Designing a minibinder against pectinesterase

The target is a flowering-plant pectinesterase, an enzyme that removes methyl esters from cell-wall pectin.

Target sequence: MDGAHASAVRVGGDASAHFFKDCYIEGTVDFIFGSGTSIYMNSEIHVIPGDPVAFITAQARSSDKETTGFIFVHCSVTGSGQTAYLGRSWFPYGRVIFVNTFLSDVVNPEGWSDKMKPSNDRTSFFGEFKNEGPGSKTDKRVTFAKQLSEEEAKPFISLGFIDASSWLMPPPKL

The site combines beta strands with neighboring loops rich in aromatic residues. The binder has 63 residues and pairs its fourth strand with a target strand.

Starting binder: MKAKYLKDPKIIVEKKDGKYYLTIELNLEIDGEKTYKVIRFRELEKEEDVEAYIKEGIPSILI

A model of the two together, with the target as the first chain:
């Protein structure tokens, strides 16, 4: 049985990327944050109720030239009460993608928030593809949420992408 | 984006059935907002991996 795995990986000069597999992560507000690349695989993301709301991610990509972003693949977002947003825009080009992930009813039906910076709606990239669970229903999603096509999601769901892809270098030995 | 610790990180290491369990609890302020985060690594095989994750391999401590 594989245990938890995390690593720090440099991609393209000074860029850094982080990889989390088989982990448990919990928090309240922006508890997965930053400007780099983080990939979460087969991990549980547990939302502790926020007051009045919780936010899972706050990704700070600042231009469309940057290759960074947060990717969740085969994860579970757990909790209850429809009190959590998958992410909120912090910088204009925030990029967060949930793929093949179970979304419990903790996820607010709107999915994503722009209340801090509504002008970022045009430049942010908040994507969803083949998610499951009560929180995965998209009929109430905000207009800037992106329901990805298979072609758009393919770079993020390939096992080759995780192990040897242009997105993430293999994890270094620790 | 600026982050700082509001308290020293709390780190718990447990050994059970030859495996290691690492819990890191963070209380942070990110651009003036307080947040709380726990990361748990389960069934780590080696003690040296635990030490490495605390010092080098946990990017969410400082991004």
């Amino acid at each position: 049985m594989d245990g938890a795995h995390a690593s720090a990986v440099r991609v393209g000069g000074d860029a850094s990327a982080h990889f989390f597999k088989d982990c448990y992560i919990e928090g309240t507000v922006d508890f997965i944050f930053g400007s780099g690349t983080s990939i979460y695989m087969n991990s549980e993301i547990h939302v502790i109720p926020g007051d009045p709301v919780a936010f899972i991610t706050a990704q700070a990509r600042s231009s469309d030239k940057e290759t960074t972003g947060f990717i969740f693949v085969h994860c579970s977002v757990t909790g209850s009460g429809q009190t959590a947003y998958l992410g909120r825009s912090w910088f204009p080009y925030g990029r967060v993608i949930f793929v093949n992930t179970f979304l419990s009813d903790v996820v607010n039906p709107e999915g994503w928030s722009d209340k801090m910076k509504p002008s970022n709606d045009r430049t942010s990239f908040f994507g969803e593809f083949k998610n499951e669970g009560p929180g995965s229903k998209t009929d109430k999603r905000v207009t800037f949420a992106k329901q990805l096509s298979e072609e758009e999601a393919k770079p993020f769901i390939s096992l080759g992408f995780i192990d040897a892809s242009s997105w993430l270098m293999p994890p270094p030995k620790l | 984006m600026k982050a700082k610790y509001l308290k020293d990180p709390k780190i718990i290491v447990e050994k059970k059935d030859g495996k290691y369990y690492l819990t890191i609890e963070l209380n942070l302020e990110i651009d003036g907002e307080k947040t709380y985060k726990v990361i748990r690594f389960r069934e780590l095989e080696k003690e040296e991996d635990v030490e490495a994750y605390i010092k080098e391999g946990i990017p969410s401590i400082l991004i």

Every structure and effect on binding here is a computed estimate, and none has been measured. Each trial changes the reference, meaning the best binder so far, initially the starting one. Residues belong to the binder unless identified as the target's.

1. Ala3, in the first strand, rests against target Phe33, while the terminal Ile63 grazes target Phe33, Gly34 and Ser35. What's the likely effect of Ala3Ile+Ile63Leu? Prediction: Likely a loss in binding. The variant has no reliable modelled position on the target. Isoleucine may be too bulky at position 3, though the two changes cannot be separated.

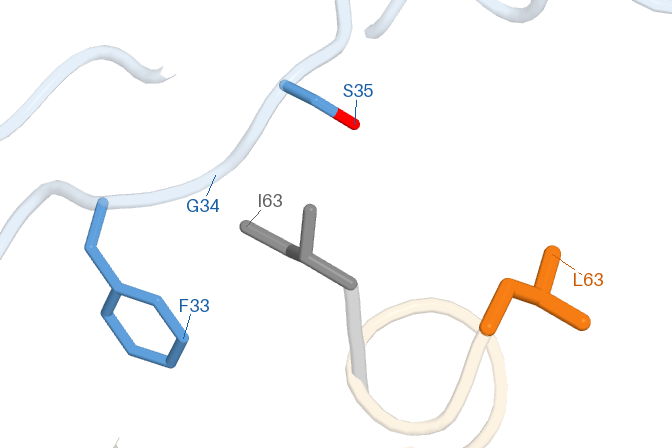
Ile63Leu is overlaid on the reference pose near target Phe33, Gly34 and Ser35, with the old side chain gray, the new one orange and target residues blue. Only one of the repeated predictions is pictured each time, with dashes for its possible hydrogen bonds; only those that persist from model to model count as bonds in the text.

2. Leu44, in the fourth strand, brushes target Ala4, and loop residue Ser60 makes no lasting contact. Does Leu44Gln+Ser60Glu do anything to binding at all? Prediction: Yes, it is expected to weaken it. The binding arrangement becomes uncertain, and the sparse original contacts do not explain why.

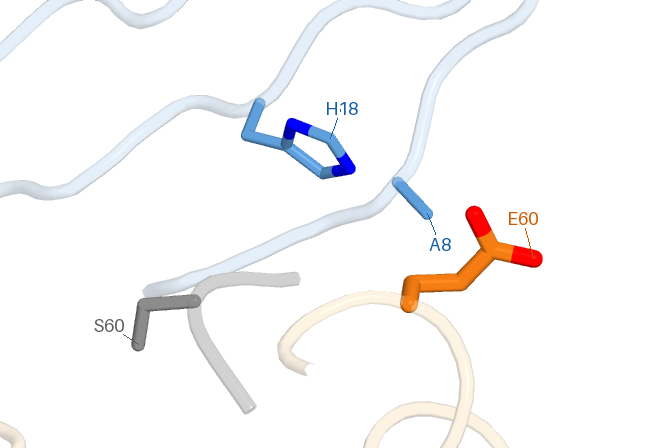
Ser60Glu is overlaid on the reference pose near target Ala8 and His18.

3. In the loops, Asp31 touches target Trp90 and Pro59 has no steady partner. Tyr36 pairs with the backbone of target Thr28 and touches target Ile48, while Ile39 meets target Ile25. Is Asp31Leu+Tyr36His+Ile39Met+Pro59Lys predicted to give the better binder? Prediction: No, predicted worse. The binder shifts. Leu31 adds target Phe91, Met39 adds target Phe20 and Ile61 reaches target Phe33, but His36 loses target Ile48 and Met1 loses target Trp90. Lys59 lies against target Arg10, so repulsion between positive charges may contribute.

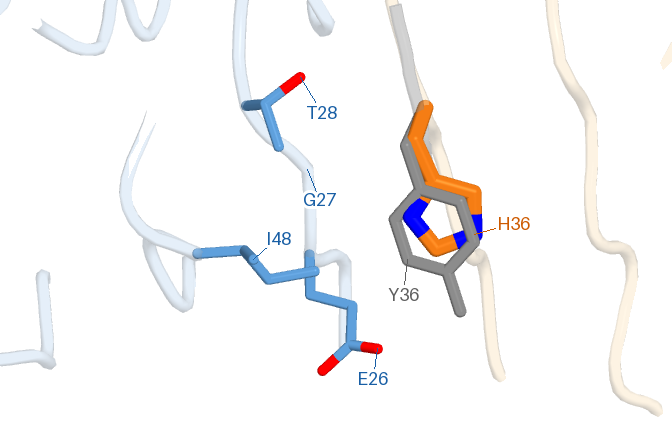
Tyr36His is shown with target Glu26, Gly27, Thr28 and Ile48.

4. Arg40 lies against target Tyr24 and pairs with its backbone, while Ala52, in the helix, has no consistent contact. What happens to binding when the binder carries Arg40Phe+Ala52Phe? Prediction: It probably deteriorates sharply. No dependable complex emerges. A rigid ring may fit beside target Tyr24 less well than arginine's flexible chain.

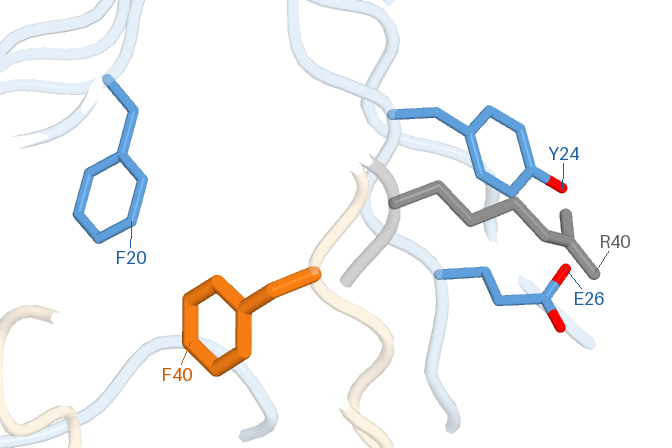
Arg40Phe is overlaid on the reference pose near target Phe20, Tyr24 and Glu26.

5. Ala3 meets target Phe33, Arg40 meets target Tyr24, Ile63 skims the target's Phe33 loop, and helix residue Gly57 has no regular partner. Would Ala3Phe+Arg40Tyr+Gly57Ser+Ile63Asp make a stronger or a weaker candidate? Prediction: Much weaker, it seems. The variant cannot be placed with confidence. Bulk at position 3 and a ring at 40 are again suspects, though neither is tested alone.

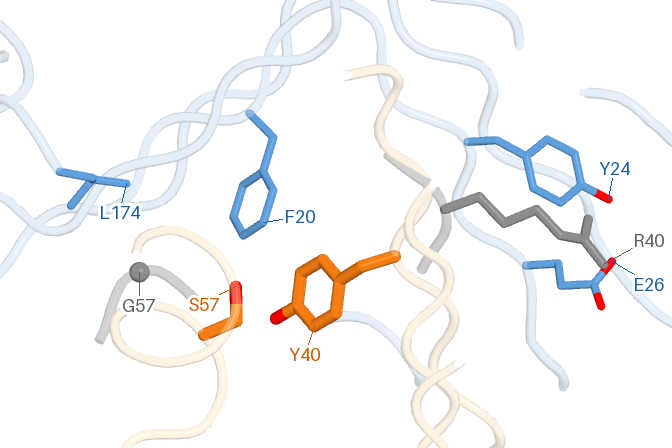
Arg40Tyr+Gly57Ser is overlaid on the reference pose with target Phe20, Tyr24, Glu26 and Leu174.

6. Lys37 lies across target Ile25 and Phe31 and hydrogen-bonds to the latter's backbone. Pro59 has no steady contact. Would Lys37Glu+Pro59Lys outcompete the reference? Prediction: No, plausibly it would lose heavily. Its placement is unresolved. Glutamate's side chain cannot donate lysine's hydrogen bond, and it may be repelled by target Glu26 and Asp30.

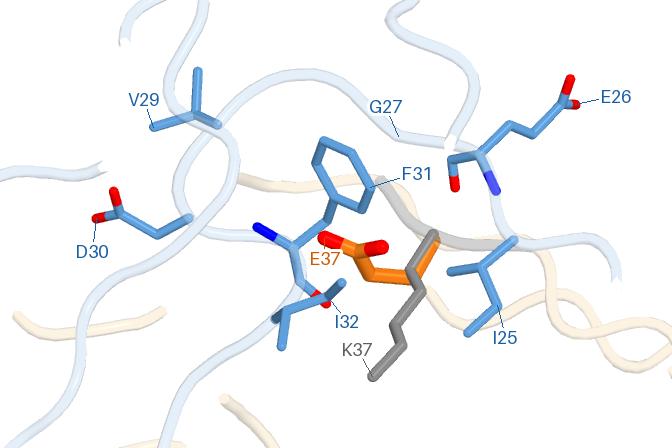
Lys37Glu is overlaid on the reference pose near target Ile25, Glu26, Asp30 and Phe31.

7. Met1 touches target Phe33 and Trp90, and Lys37 contacts target Ile25 and Phe31. What's the likely effect of Met1Trp+Lys37Pro? Prediction: Likely a loss in binding. No trustworthy pose is found. Proline lacks both a backbone NH and lysine's long chain, so it may disrupt the pairing strand.

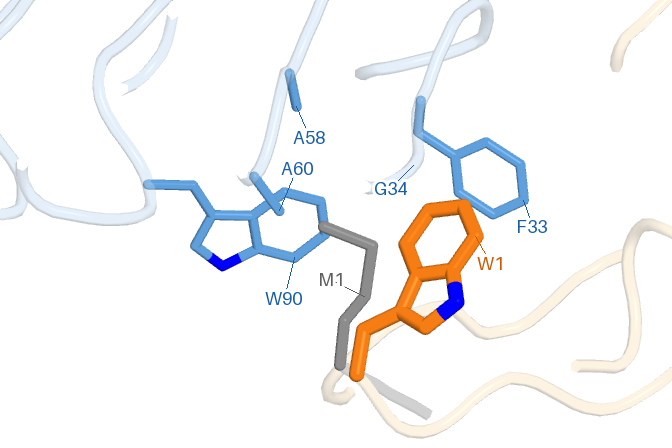
Met1Trp is overlaid on the reference pose near target Phe33, Ala58, Ala60 and Trp90.

8. Thr35 touches target Val29 and hydrogen-bonds to its backbone, while Val38 rests on target Glu26, with their backbones paired. Does Thr35Leu+Val38His do anything to binding at all? Prediction: Yes, it is expected to weaken it greatly. The new contacts are uncertain. Losing threonine's hydroxyl is a plausible cause, though histidine may also fit poorly.

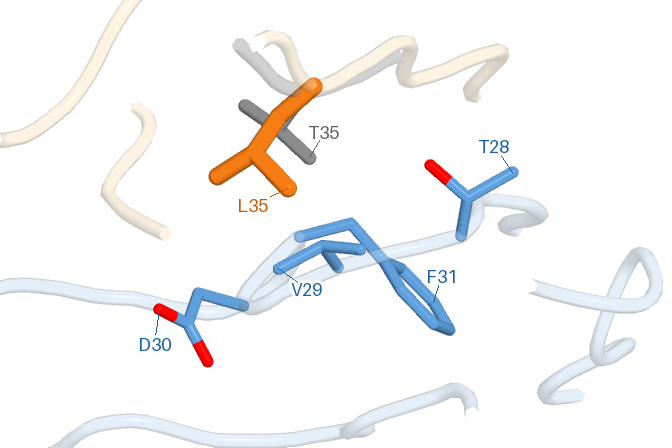
Thr35Leu is overlaid on the reference pose near target Thr28, Val29, Asp30 and Phe31.

9. Val38 pairs with target Glu26. In the helix, Tyr53 touches target Ala6 and hydrogen-bonds to its backbone. Glu56 and Ser60 lack steady contacts. Is Val38Leu+Tyr53Ser+Glu56Ile+Ser60Ala predicted to give the better binder? Prediction: Yes, predicted far better, and it becomes the reference. Ile56, on the helix, covers target Ala6, Ser7, Ala8, His18 and Phe20. Leu38 adds target Tyr24, Ser53 keeps the hydrogen bond, and Ala60 has no regular partner. Elsewhere, Tyr36, Phe41 and Ile61 gain target Glu26, His5 and Phe33, respectively. Burying more nonpolar surface at positions 56 and 38 probably helps, but the credit belongs to the whole set.

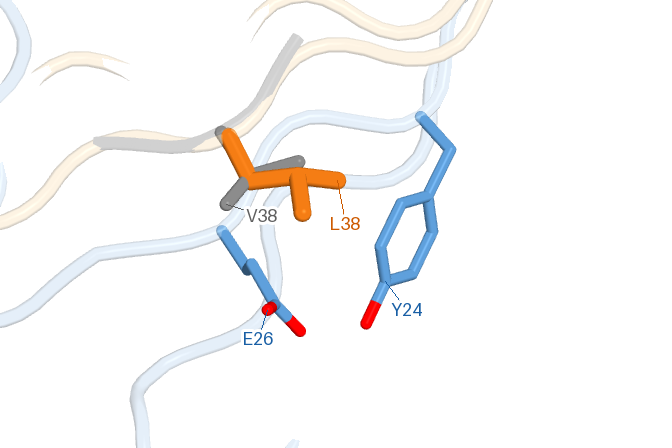
Val38Leu is shown with target Tyr24 and Glu26.

10. Asp31 touches target Trp90, Leu38 spans target Tyr24 and Glu26, and Glu43 and Leu44 only graze target Gly3 and Ala4, respectively. What happens to binding with Asp31Lys+Leu38Met+Glu43Gln+Leu44Lys? Prediction: It probably deteriorates severely. No convincing complex is modelled. The added positive charge or the loss of Leu38 could be responsible.

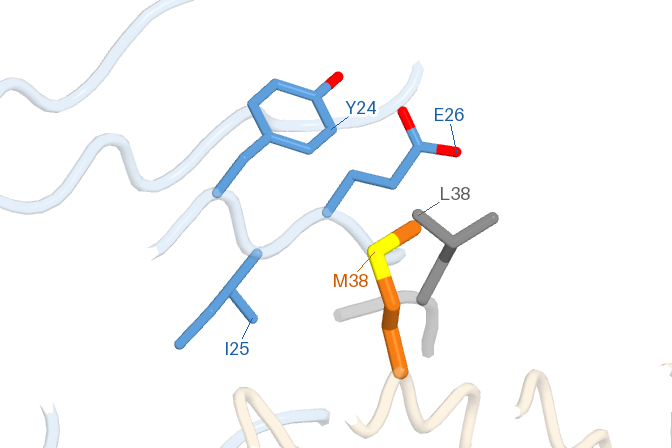
Leu38Met is overlaid on the reference pose near target Tyr24, Ile25 and Glu26.

11. Asp31 rests against target Trp90, and Arg42 pairs with the backbone of target Ala4. Would Asp31Glu+Arg42Lys make a stronger or a weaker candidate? Prediction: Stronger, it seems, and both changes join the reference. Each new residue keeps its predecessor's charge and contact, while Ala3 and Ile61 leave target Phe33. The contacts do not explain the gain.

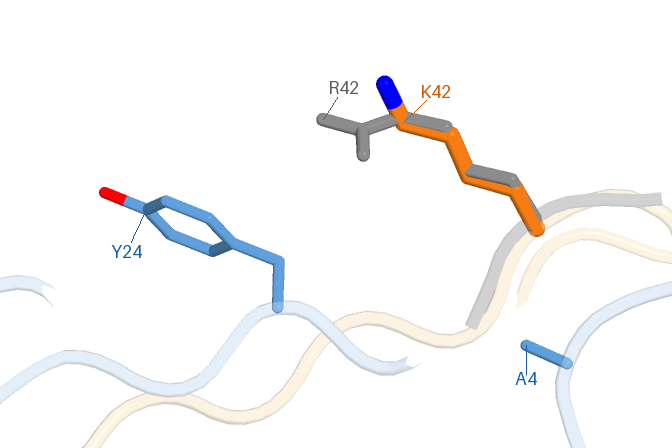
Arg42Lys is shown with target Ala4 and Tyr24.

12. Glu31 meets target Trp90, and Leu38 lies over target Tyr24 and Glu26. Would Glu31Val+Leu38Met outcompete the reference? Prediction: No, plausibly it would lose. Both positions keep their partners, so contacts alone give no reason. A preference for an acidic residue at 31, or for leucine's branched shape at 38, would fit the earlier trials.

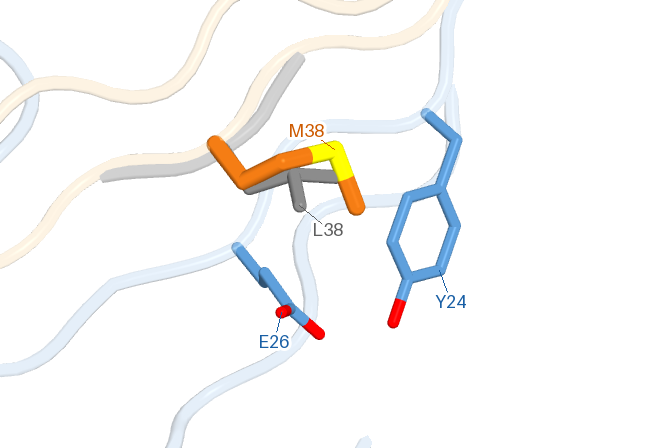
Leu38Met is shown with target Tyr24 and Glu26.

13. Thr35 hydrogen-bonds to target Thr28 and the backbone of target Val29, while Ile56 covers the patch around target Ala8 and Phe20. What's the likely effect of Thr35Phe+Ile56Phe? Prediction: Likely a large loss in binding. The binder's position becomes doubtful. As in trial 8, position 35 loses its hydroxyl, and either ring may crowd the interface.

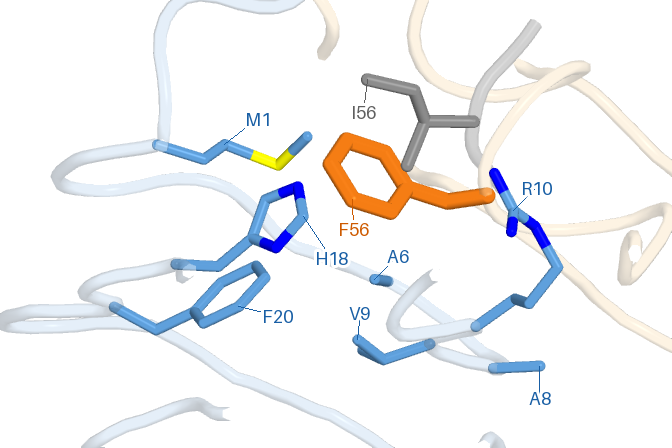
Ile56Phe is shown with target Ala6, Ala8, His18 and Phe20.

14. Leu28, in the third strand, touches target Phe33, and Phe41 nestles among target Ala4, His5, Ala6, Phe20 and Cys23. Does Leu28Tyr+Phe41Tyr do anything to binding at all? Prediction: Yes, it is expected to weaken it greatly. Tyr28 keeps target Phe33, which Ala3 regains, but Tyr41 loses target His5. Tyr36 trades a hydrogen bond to target Thr28 for one to target Glu26, Ser53 loses its bond to target Ala6, and Ile56 leaves target Ala8. The hydroxyl at 41 may suit this largely nonpolar patch poorly and unsettle the helix.

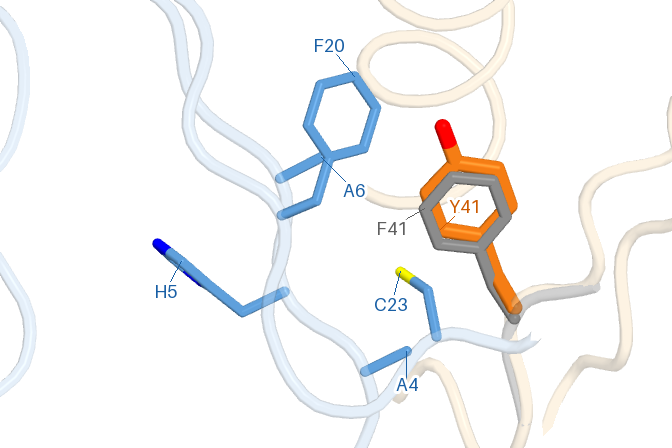
Phe41Tyr is shown with target Ala4, His5, Ala6, Phe20 and Cys23.

15. Besides their backbone pairing, Tyr36 touches target Glu26 and Ile48, and Leu38 touches target Tyr24 and Glu26. Is Tyr36Leu+Leu38Tyr predicted to give the better binder? Prediction: No, predicted far worse. No reliable arrangement appears. The swap preserves composition, suggesting that it matters where along the strand the ring sits.

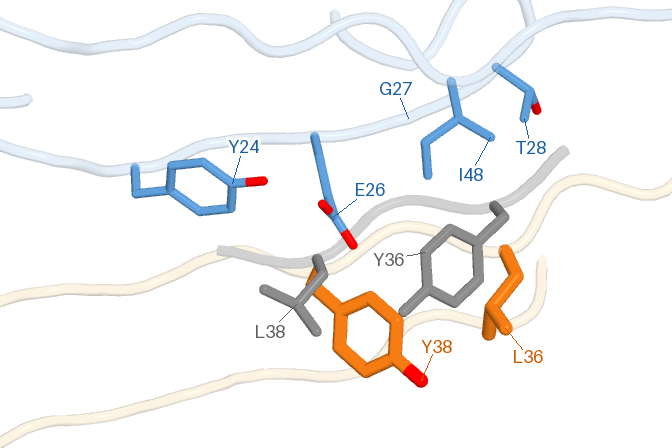
Tyr36Leu+Leu38Tyr is overlaid on the reference pose near target Tyr24, Glu26, Thr28 and Ile48.

16. Ile30, in the third strand, contacts target Asp30 and Phe33, and Leu38 covers target Tyr24 and Glu26. What happens to binding with Ile30Arg+Leu38Val? Prediction: It probably deteriorates sharply. Arg30 forms a salt bridge with target Asp30 and reaches target Trp90, but approaches the positive target Arg88. Val38 loses target Tyr24. The binder shifts, with Phe41 exchanging target Ala4 and His5 for target Ser7 and Val9. Repulsion and lost packing may outweigh the salt bridge.

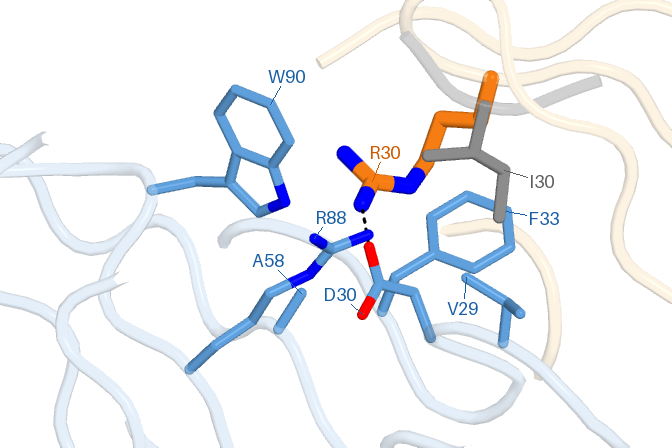
Ile30Arg is shown with target Asp30, Phe33, Arg88 and Trp90.

The best design comes from trial 11 and carries Asp31Glu+Val38Leu+Arg42Lys+Tyr53Ser+Glu56Ile+Ser60Ala. It is predicted to bind far better than the starting binder, with a confidently modelled interface.

Final binder: MKAKYLKDPKIIVEKKDGKYYLTIELNLEIEGEKTYKLIRFKELEKEEDVEASIKIGIPAILI

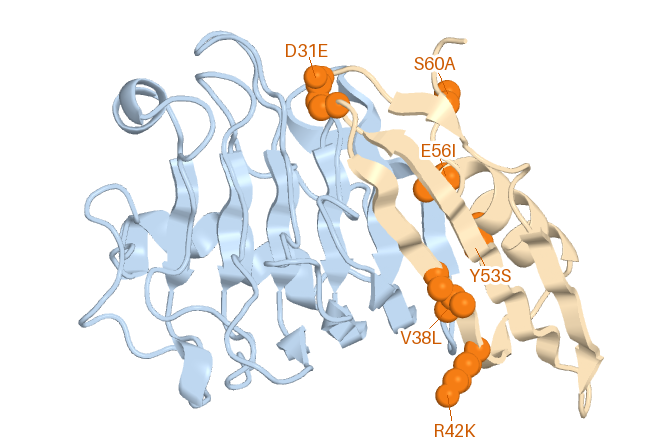
The final complex shows the target in pale blue and the binder in pale orange, with side chains that differ from the start as orange spheres.

The predictions favor a binder strand whose backbone pairs at positions 36, 38, 40 and 42 with target Thr28, Glu26, Tyr24 and Ala4. Along it, they favor a small hydroxyl-bearing residue at 35, tyrosine at 36, leucine at 38, and long positive side chains at 37 and 40. Nonpolar Phe41 and Ile56 cover the patch around target Ala6 and Phe20, beside a hydrogen bond from Ser53. Met1, Leu28 and Ile30 gather around target Phe33, Glu31 rests on target Trp90, and Glu33 forms a salt bridge with target Arg88.

Because every trial combines changes, these preferences are inferences. The predictions argue against bulky nonpolar residues at 3 and 35, glutamate or proline at 37, aromatic rings at 38, 40 and 56, a hydroxyl on the ring at 41, and positive charges beside target Arg10 or Arg88.